The target is an antibiotic biosynthesis monooxygenase.

Target sequence: MIVRIWRGWTTPANADAYEALLKGEVFPGIFAKRVDGFEAIELLRRDDGDEVEFTTLMWFRDLDAVKAFAGHDYEAAYVPVAARRILKRFDDRSRHHERRAREVPEQRETGKG

Starting minibinder: QNSYSDAIRSFYRYFRRRLKEAKKASKKDPKKKKKIEELLKKLESRYKKNKKKKNGLAILMEVFFEFLDLQAQ

Modelled complex:
Amino acid sequence: MIVRIWRGWTTPANADAYEALLKGEVFPGIFAKRVDGFEAIELLRRDDGDEVEFTTLMWFRDLDAVKAFAGHDYEAAYVPVAARRILKRFDDRSRHHERRAREVPEQRETGKG
Amino acid sequence: QNSYSDAIRSFYRYFRRRLKEAKKASKKDPKKKKKIEELLKKLESRYKKNKKKKNGLAILMEVFFEFLDLQAQ
């Protein structure tokens, strides 16, 4: 598993517009491409006074899947024109990390008698 | 349940509030106030027509970009 990490920042006034753009247009558009080996997107938000930071985590099976999504220069960030109109600043490049471990605590069964 | 509809409704409430605030801030600029009122009418009409559509958010975002252009003047 490979994670592709990207960050963008908005003013507080534009943050809700950006989040809506991501959830309502950008993510559905990415899903519609049906890239083989694309597994998931997570969206993280941090409100930090005069800026709001958004982090996207895109999960891919391997680097070939990343290249199928992003092309040969796969570290170049995917920032649509609509997003650039709202963002204050953003990463020009996405970072890619190989997942070496994912460990989850044993879950206690609850709620079911 | 339709996640597009939830995103569209959330954006509509946010953007309507922001336009009303901008209208109030433009009391002393009748031309800008009139343009904001036109954007409010456009937002309401587009929301009613498109709130259940797959591309509904994109249609509302066109109005939002018009607002950003107006604010950059």

Every structure and change in binding described here was predicted by computation, and none was measured.

The first candidate carried the binder replacements A7F, F11I and D69E, and in predicted binding it was a large step backward. Originally, binder A7 grazed target G24, F11 rested on target A17 and A20, and D69 formed a salt bridge with target R85. The candidate could not be placed reliably, so its own contacts were unknown.

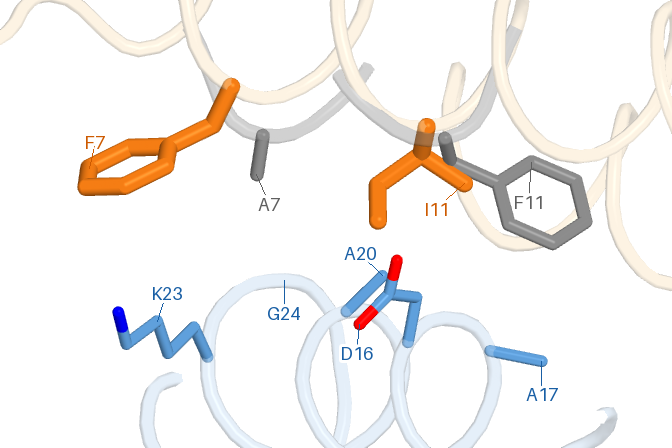
F11I and A7F are laid onto the earlier pose near target D16, A17, A20, K23 and G24, with old side chains gray, new ones orange and target residues blue. The close-ups each come from a single predicted structure, whose polar contacts are dashed; some don't hold up in repeat predictions, and the text doesn't count them.

Edited by R18N, A58H and M61L, the binder was expected to bind far less strongly. In the parent sequence, R18 hydrogen-bonded to target A13 and N14, the A58 backbone bonded to target E25, and M61 lay against target L21. No dependable pose emerged, although asparagine plausibly lacked arginine's reach.

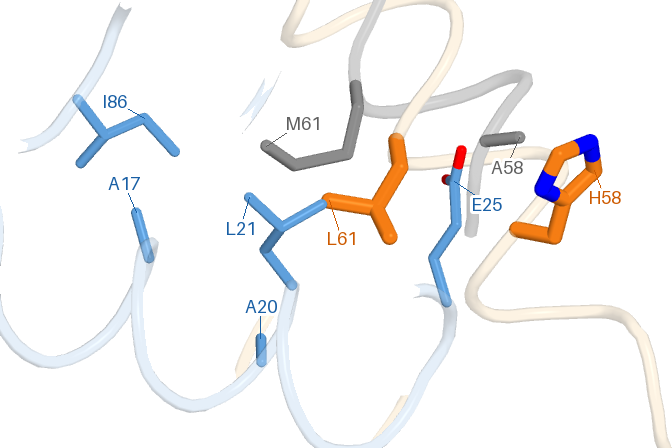
M61L and A58H are shown with target A17, A20, L21, E25 and I86.

For Y4S, Y14M and A58S, the prediction was looser binding than the parent sequence. Binder M14 still covered target D16 and A17 but lost tyrosine's hydrogen bond to the target A13 backbone, and binder M61 left target L21. A hydrogen bond from S58 to target E25 and glancing contacts from S4 to target G24 and P28 apparently did not compensate.

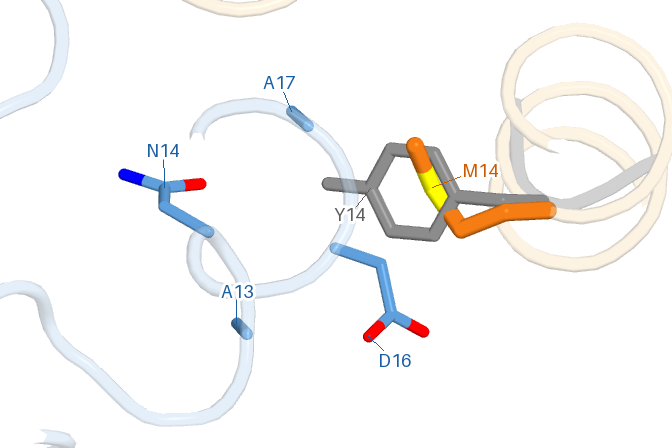
Y14M is shown with target A13, N14, D16 and A17.

With I8T, S10D and R46K introduced, predicted affinity rose. Binder positions 8 and 10 in helix 1 and position 46 in helix 2 had no lasting contact with the target before or after, so the contacts did not explain the gain. This candidate became the parent sequence.

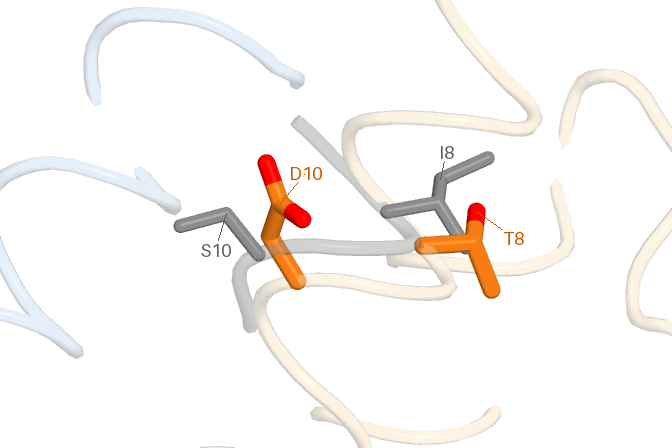
I8T and S10D are shown, with no target residue close enough to draw.

Against the new parent sequence, the Y14M, A58G and F64L candidate lost heavily on computed affinity. Binder M14 again lacked the bond to target A13, and G58 only brushed target E25. In helix 3, L64 kept target I86 but not A17, perhaps because leucine is smaller than phenylalanine. Target I86 also gained contact with binder M61 and lost it with F65.

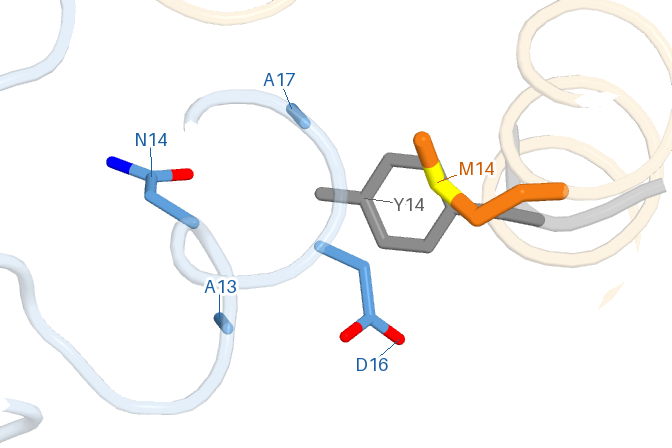
Y14M appears beside target A13, N14, D16 and A17.

Next came F11L, R18N and D69W, whose modelled binding was far weaker than that of the parent sequence. No trustworthy placement was found. The replacements removed the aromatic ring on target A17, the arginine bonded to target A13 and N14, and the negative charge paired with target R85, any of which could have mattered.

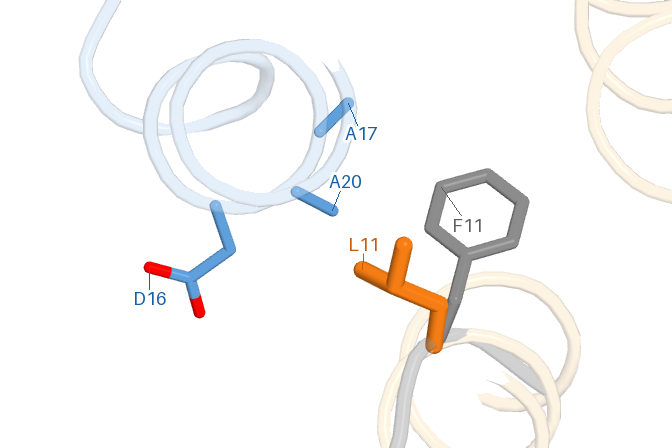
F11L is laid onto the earlier pose near target D16, A17 and A20.

In predicted binding, Y14F, K53G and A58S together were a major setback. Binder F14 stayed against target D16 and A17 but had no hydroxyl to donate to the target A13 backbone. Binder S58 hydrogen-bonded to target E25, loop position 53 remained off the interface, and binder F64 lost target I86. The missing hydroxyl was a plausible cause, but it was not isolated.

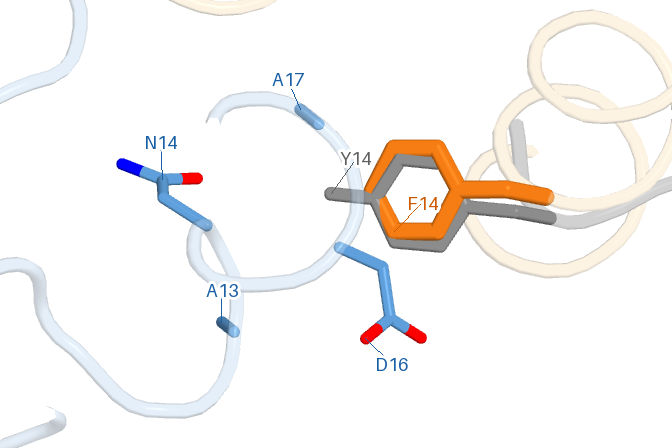
Y14F is shown with target A13, N14, D16 and A17.

Given Y14F, F64S and F65Q, the binder was predicted to hold the target much less strongly. In the parent sequence, F64 lay on target A17 and I86, and F65 on target A82, R85 and I86. The candidate's pose was uncertain, but polar serine and glutamine were probably poor substitutes for rings covering a largely nonpolar patch.

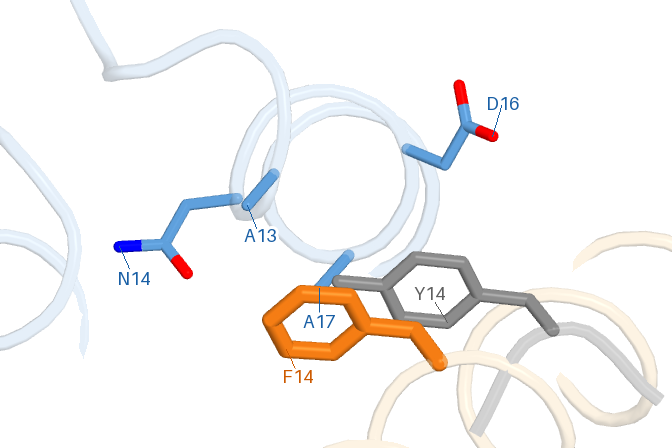
Y14F appears beside target A13, N14, D16 and A17.

For F11R, F65W and D69E, the computed outcome was much looser binding, with no reliable pose. Arginine put a charge where binder F11 had met the methyl group of target A17. Tryptophan added bulk at the position facing target A82, R85 and I86, while glutamate lengthened the acid paired with R85. Each might have disturbed the fit.

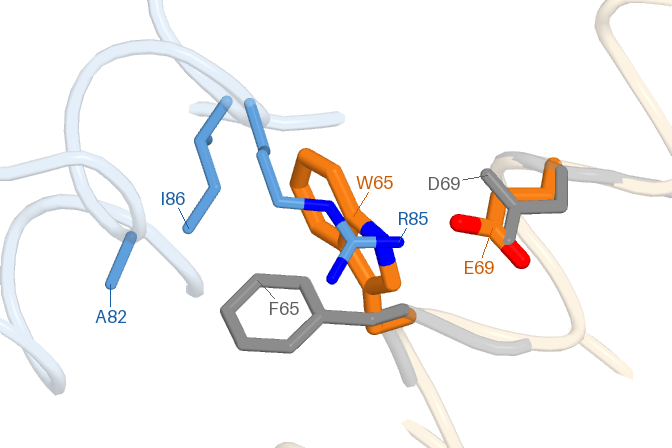
F65W and D69E are laid onto the earlier pose near target A82, R85 and I86.

With Y14L, F65L and D69E in place, predicted affinity fell sharply, and no convincing complex was obtained. Leucine kept binder positions 14 and 65 hydrophobic, but offered neither a flat ring nor a hydroxyl for target A13. Glutamate kept the charge at position 69. Preserving broad chemical character was apparently not enough.

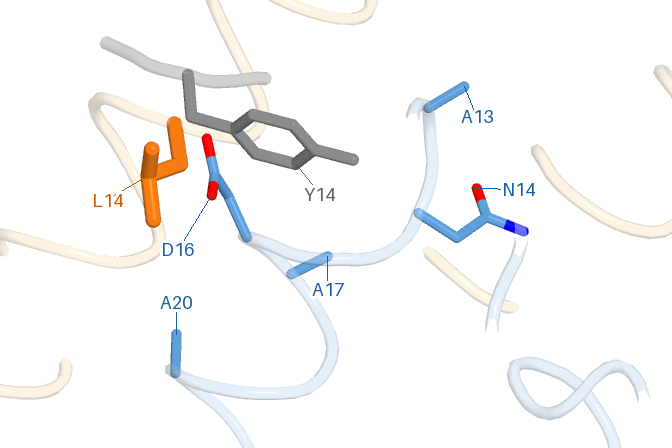
Y14L is shown with target A13, N14, D16, A17 and A20.

Against the parent sequence, the Y4R, Y14L and R18N candidate lost badly on modelled affinity. Binder Y4 had made no steady contact, whereas Y14 and R18, a helical turn apart, had both bonded to the target A13 backbone. Replacing both may have released that end of helix 1, though the new pose was too uncertain to tell.

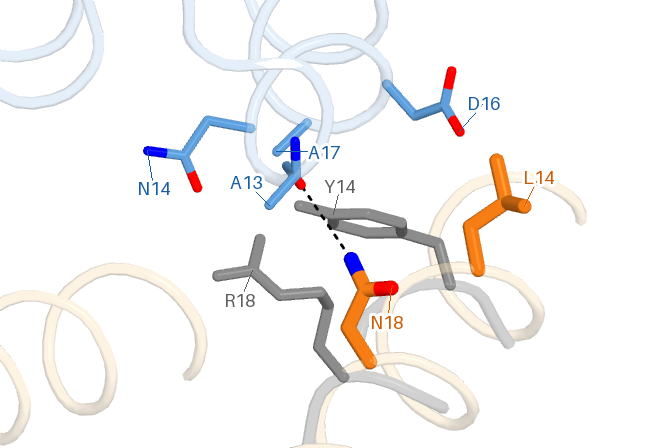
Y14L and R18N are shown with target A13, N14, D16 and A17.

Another candidate combined F11Y, R18A and M61L, and its predicted binding was far weaker. It could not be positioned with confidence. Alanine could not supply arginine's side-chain bonds to target A13 and N14. Tyrosine added a hydroxyl to the ring that had met target A17, and branched leucine replaced the flexible methionine that had met target L21.

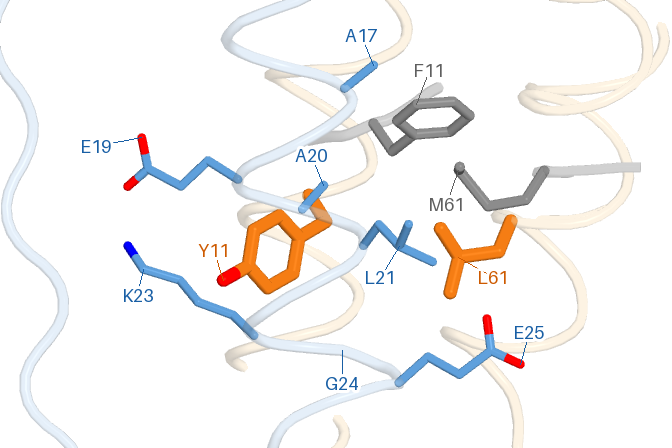
F11Y and M61L are shown with target residues including A17, A20, L21 and G24.

In terms of predicted binding, A7I, N55D and A58S were a large improvement over the parent sequence. Binder A7 had lacked steady contact, but I7 settled against target A20, K23 and G24, where the small alanine and glycine plausibly left room for it. Binder S58 kept the backbone hydrogen bond to target E25 and added one through its side chain. Binder L57 gained target A20, while D55 in the loop stayed off the interface.

The new packing by I7 was an attractive explanation, especially as A58S had appeared in losing candidates, but no replacement was tested alone. All three were carried into the parent sequence.

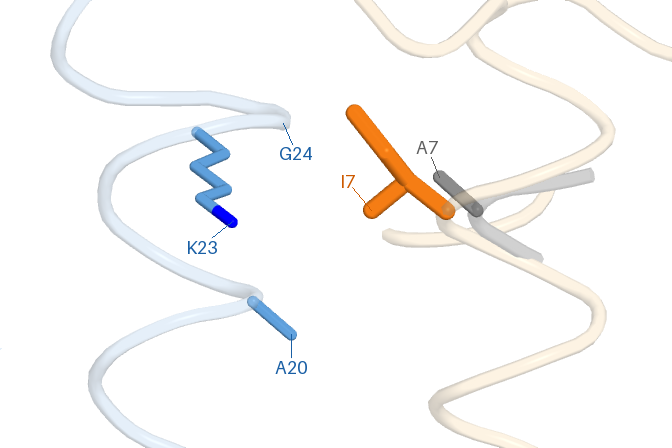
A7I is shown with target A20, K23 and G24.

Edited by R13K, Y14M and R18N, this binder was expected to bind far less strongly. Binder position 13 engaged the target in neither form, and M14 retained target D16 and A17. However, N18 only skimmed target A13, and the hydrogen bonds from binder positions 14 and 18 were gone, suggesting that packing alone could not secure this region.

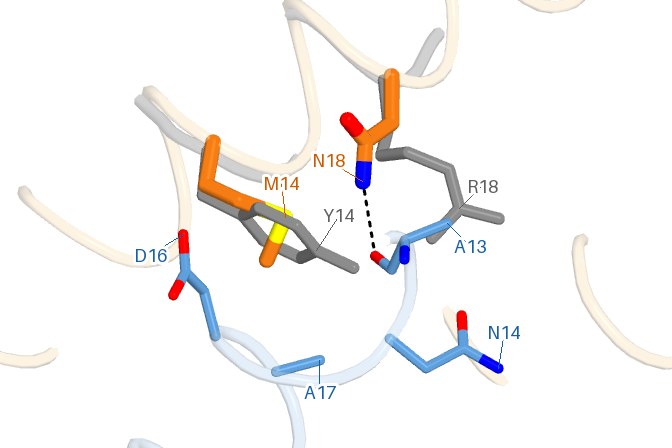
Y14M and R18N are shown with target A13, N14, D16 and A17.

For Y14F, L57M and S58R, the prediction was much looser binding. Binder F14 lost the bond to target A13, and R58 leaned on target E25 without serine's hydrogen bonds or a salt bridge, despite the opposite charges. Binder M57 added target L21 and M61 added target I86, but this extra packing evidently fell short.

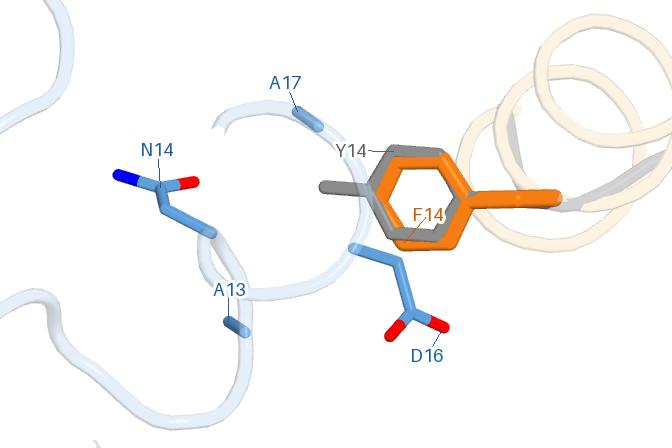
Y14F is drawn with target A13, N14, D16 and A17.

With I7N, L57Q and M61Y introduced, computed affinity fell steeply. Binder N7 merely grazed target G24, Q57 traded packing on target A20 and G24 for a bond to the A20 backbone, and F11 lost target A20. Binder Y61 bonded to the backbones of target A17 and L21 and lay against L21 and I86. The new hydrogen bonds seemingly did not repay the lost nonpolar contact.

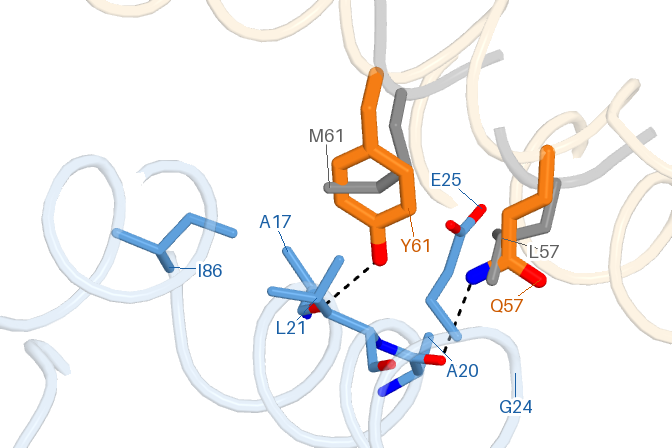
M61Y and L57Q are shown with target A17, A20, L21, G24, E25 and I86.

The best design overall carried A7I, I8T, S10D, R46K, N55D and A58S, and was predicted to bind far better than the start, with a confidently modelled interface.

Final sequence: QNSYSDITRDFYRYFRRRLKEAKKASKKDPKKKKKIEELLKKLESKYKKNKKKKDGLSILMEVFFEFLDLQAQ

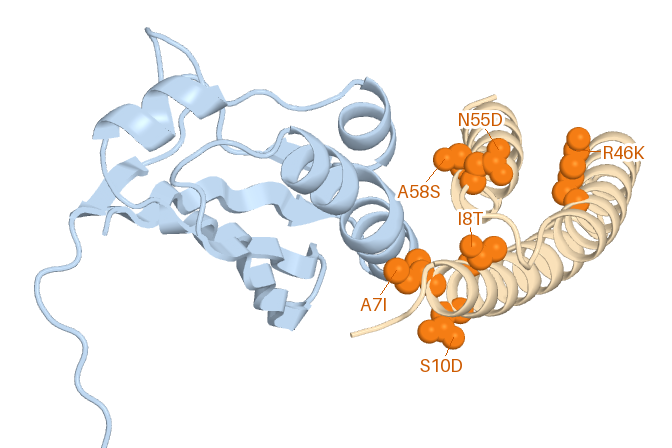
The whole final complex is shown with the target pale blue, the binder pale orange and side chains that differ from the start as orange spheres.

The predictions favored a nonpolar interface on binder helices 1 and 3, supported by specific polar bonds. On helix 1, that meant a branched hydrophobe such as I7 over target A20, K23 and G24, aromatic F11 on target A17 and A20, and the donors Y14 and R18 at the target A13 backbone, with R18 also reaching target N14. On helix 3, it meant hydrophobic L57 and M61 along target A20, L21 and G24, small polar S58 at target E25, the F64 and F65 rings around target I86, and acidic D69 opposite target R85.

Every candidate that replaced binder F11, Y14, R18, M61 or D69, or made the packing positions polar, had weaker predicted binding, even when the replacement looked conservative. Because replacements always came in groups, these preferences remained inferences about individual positions.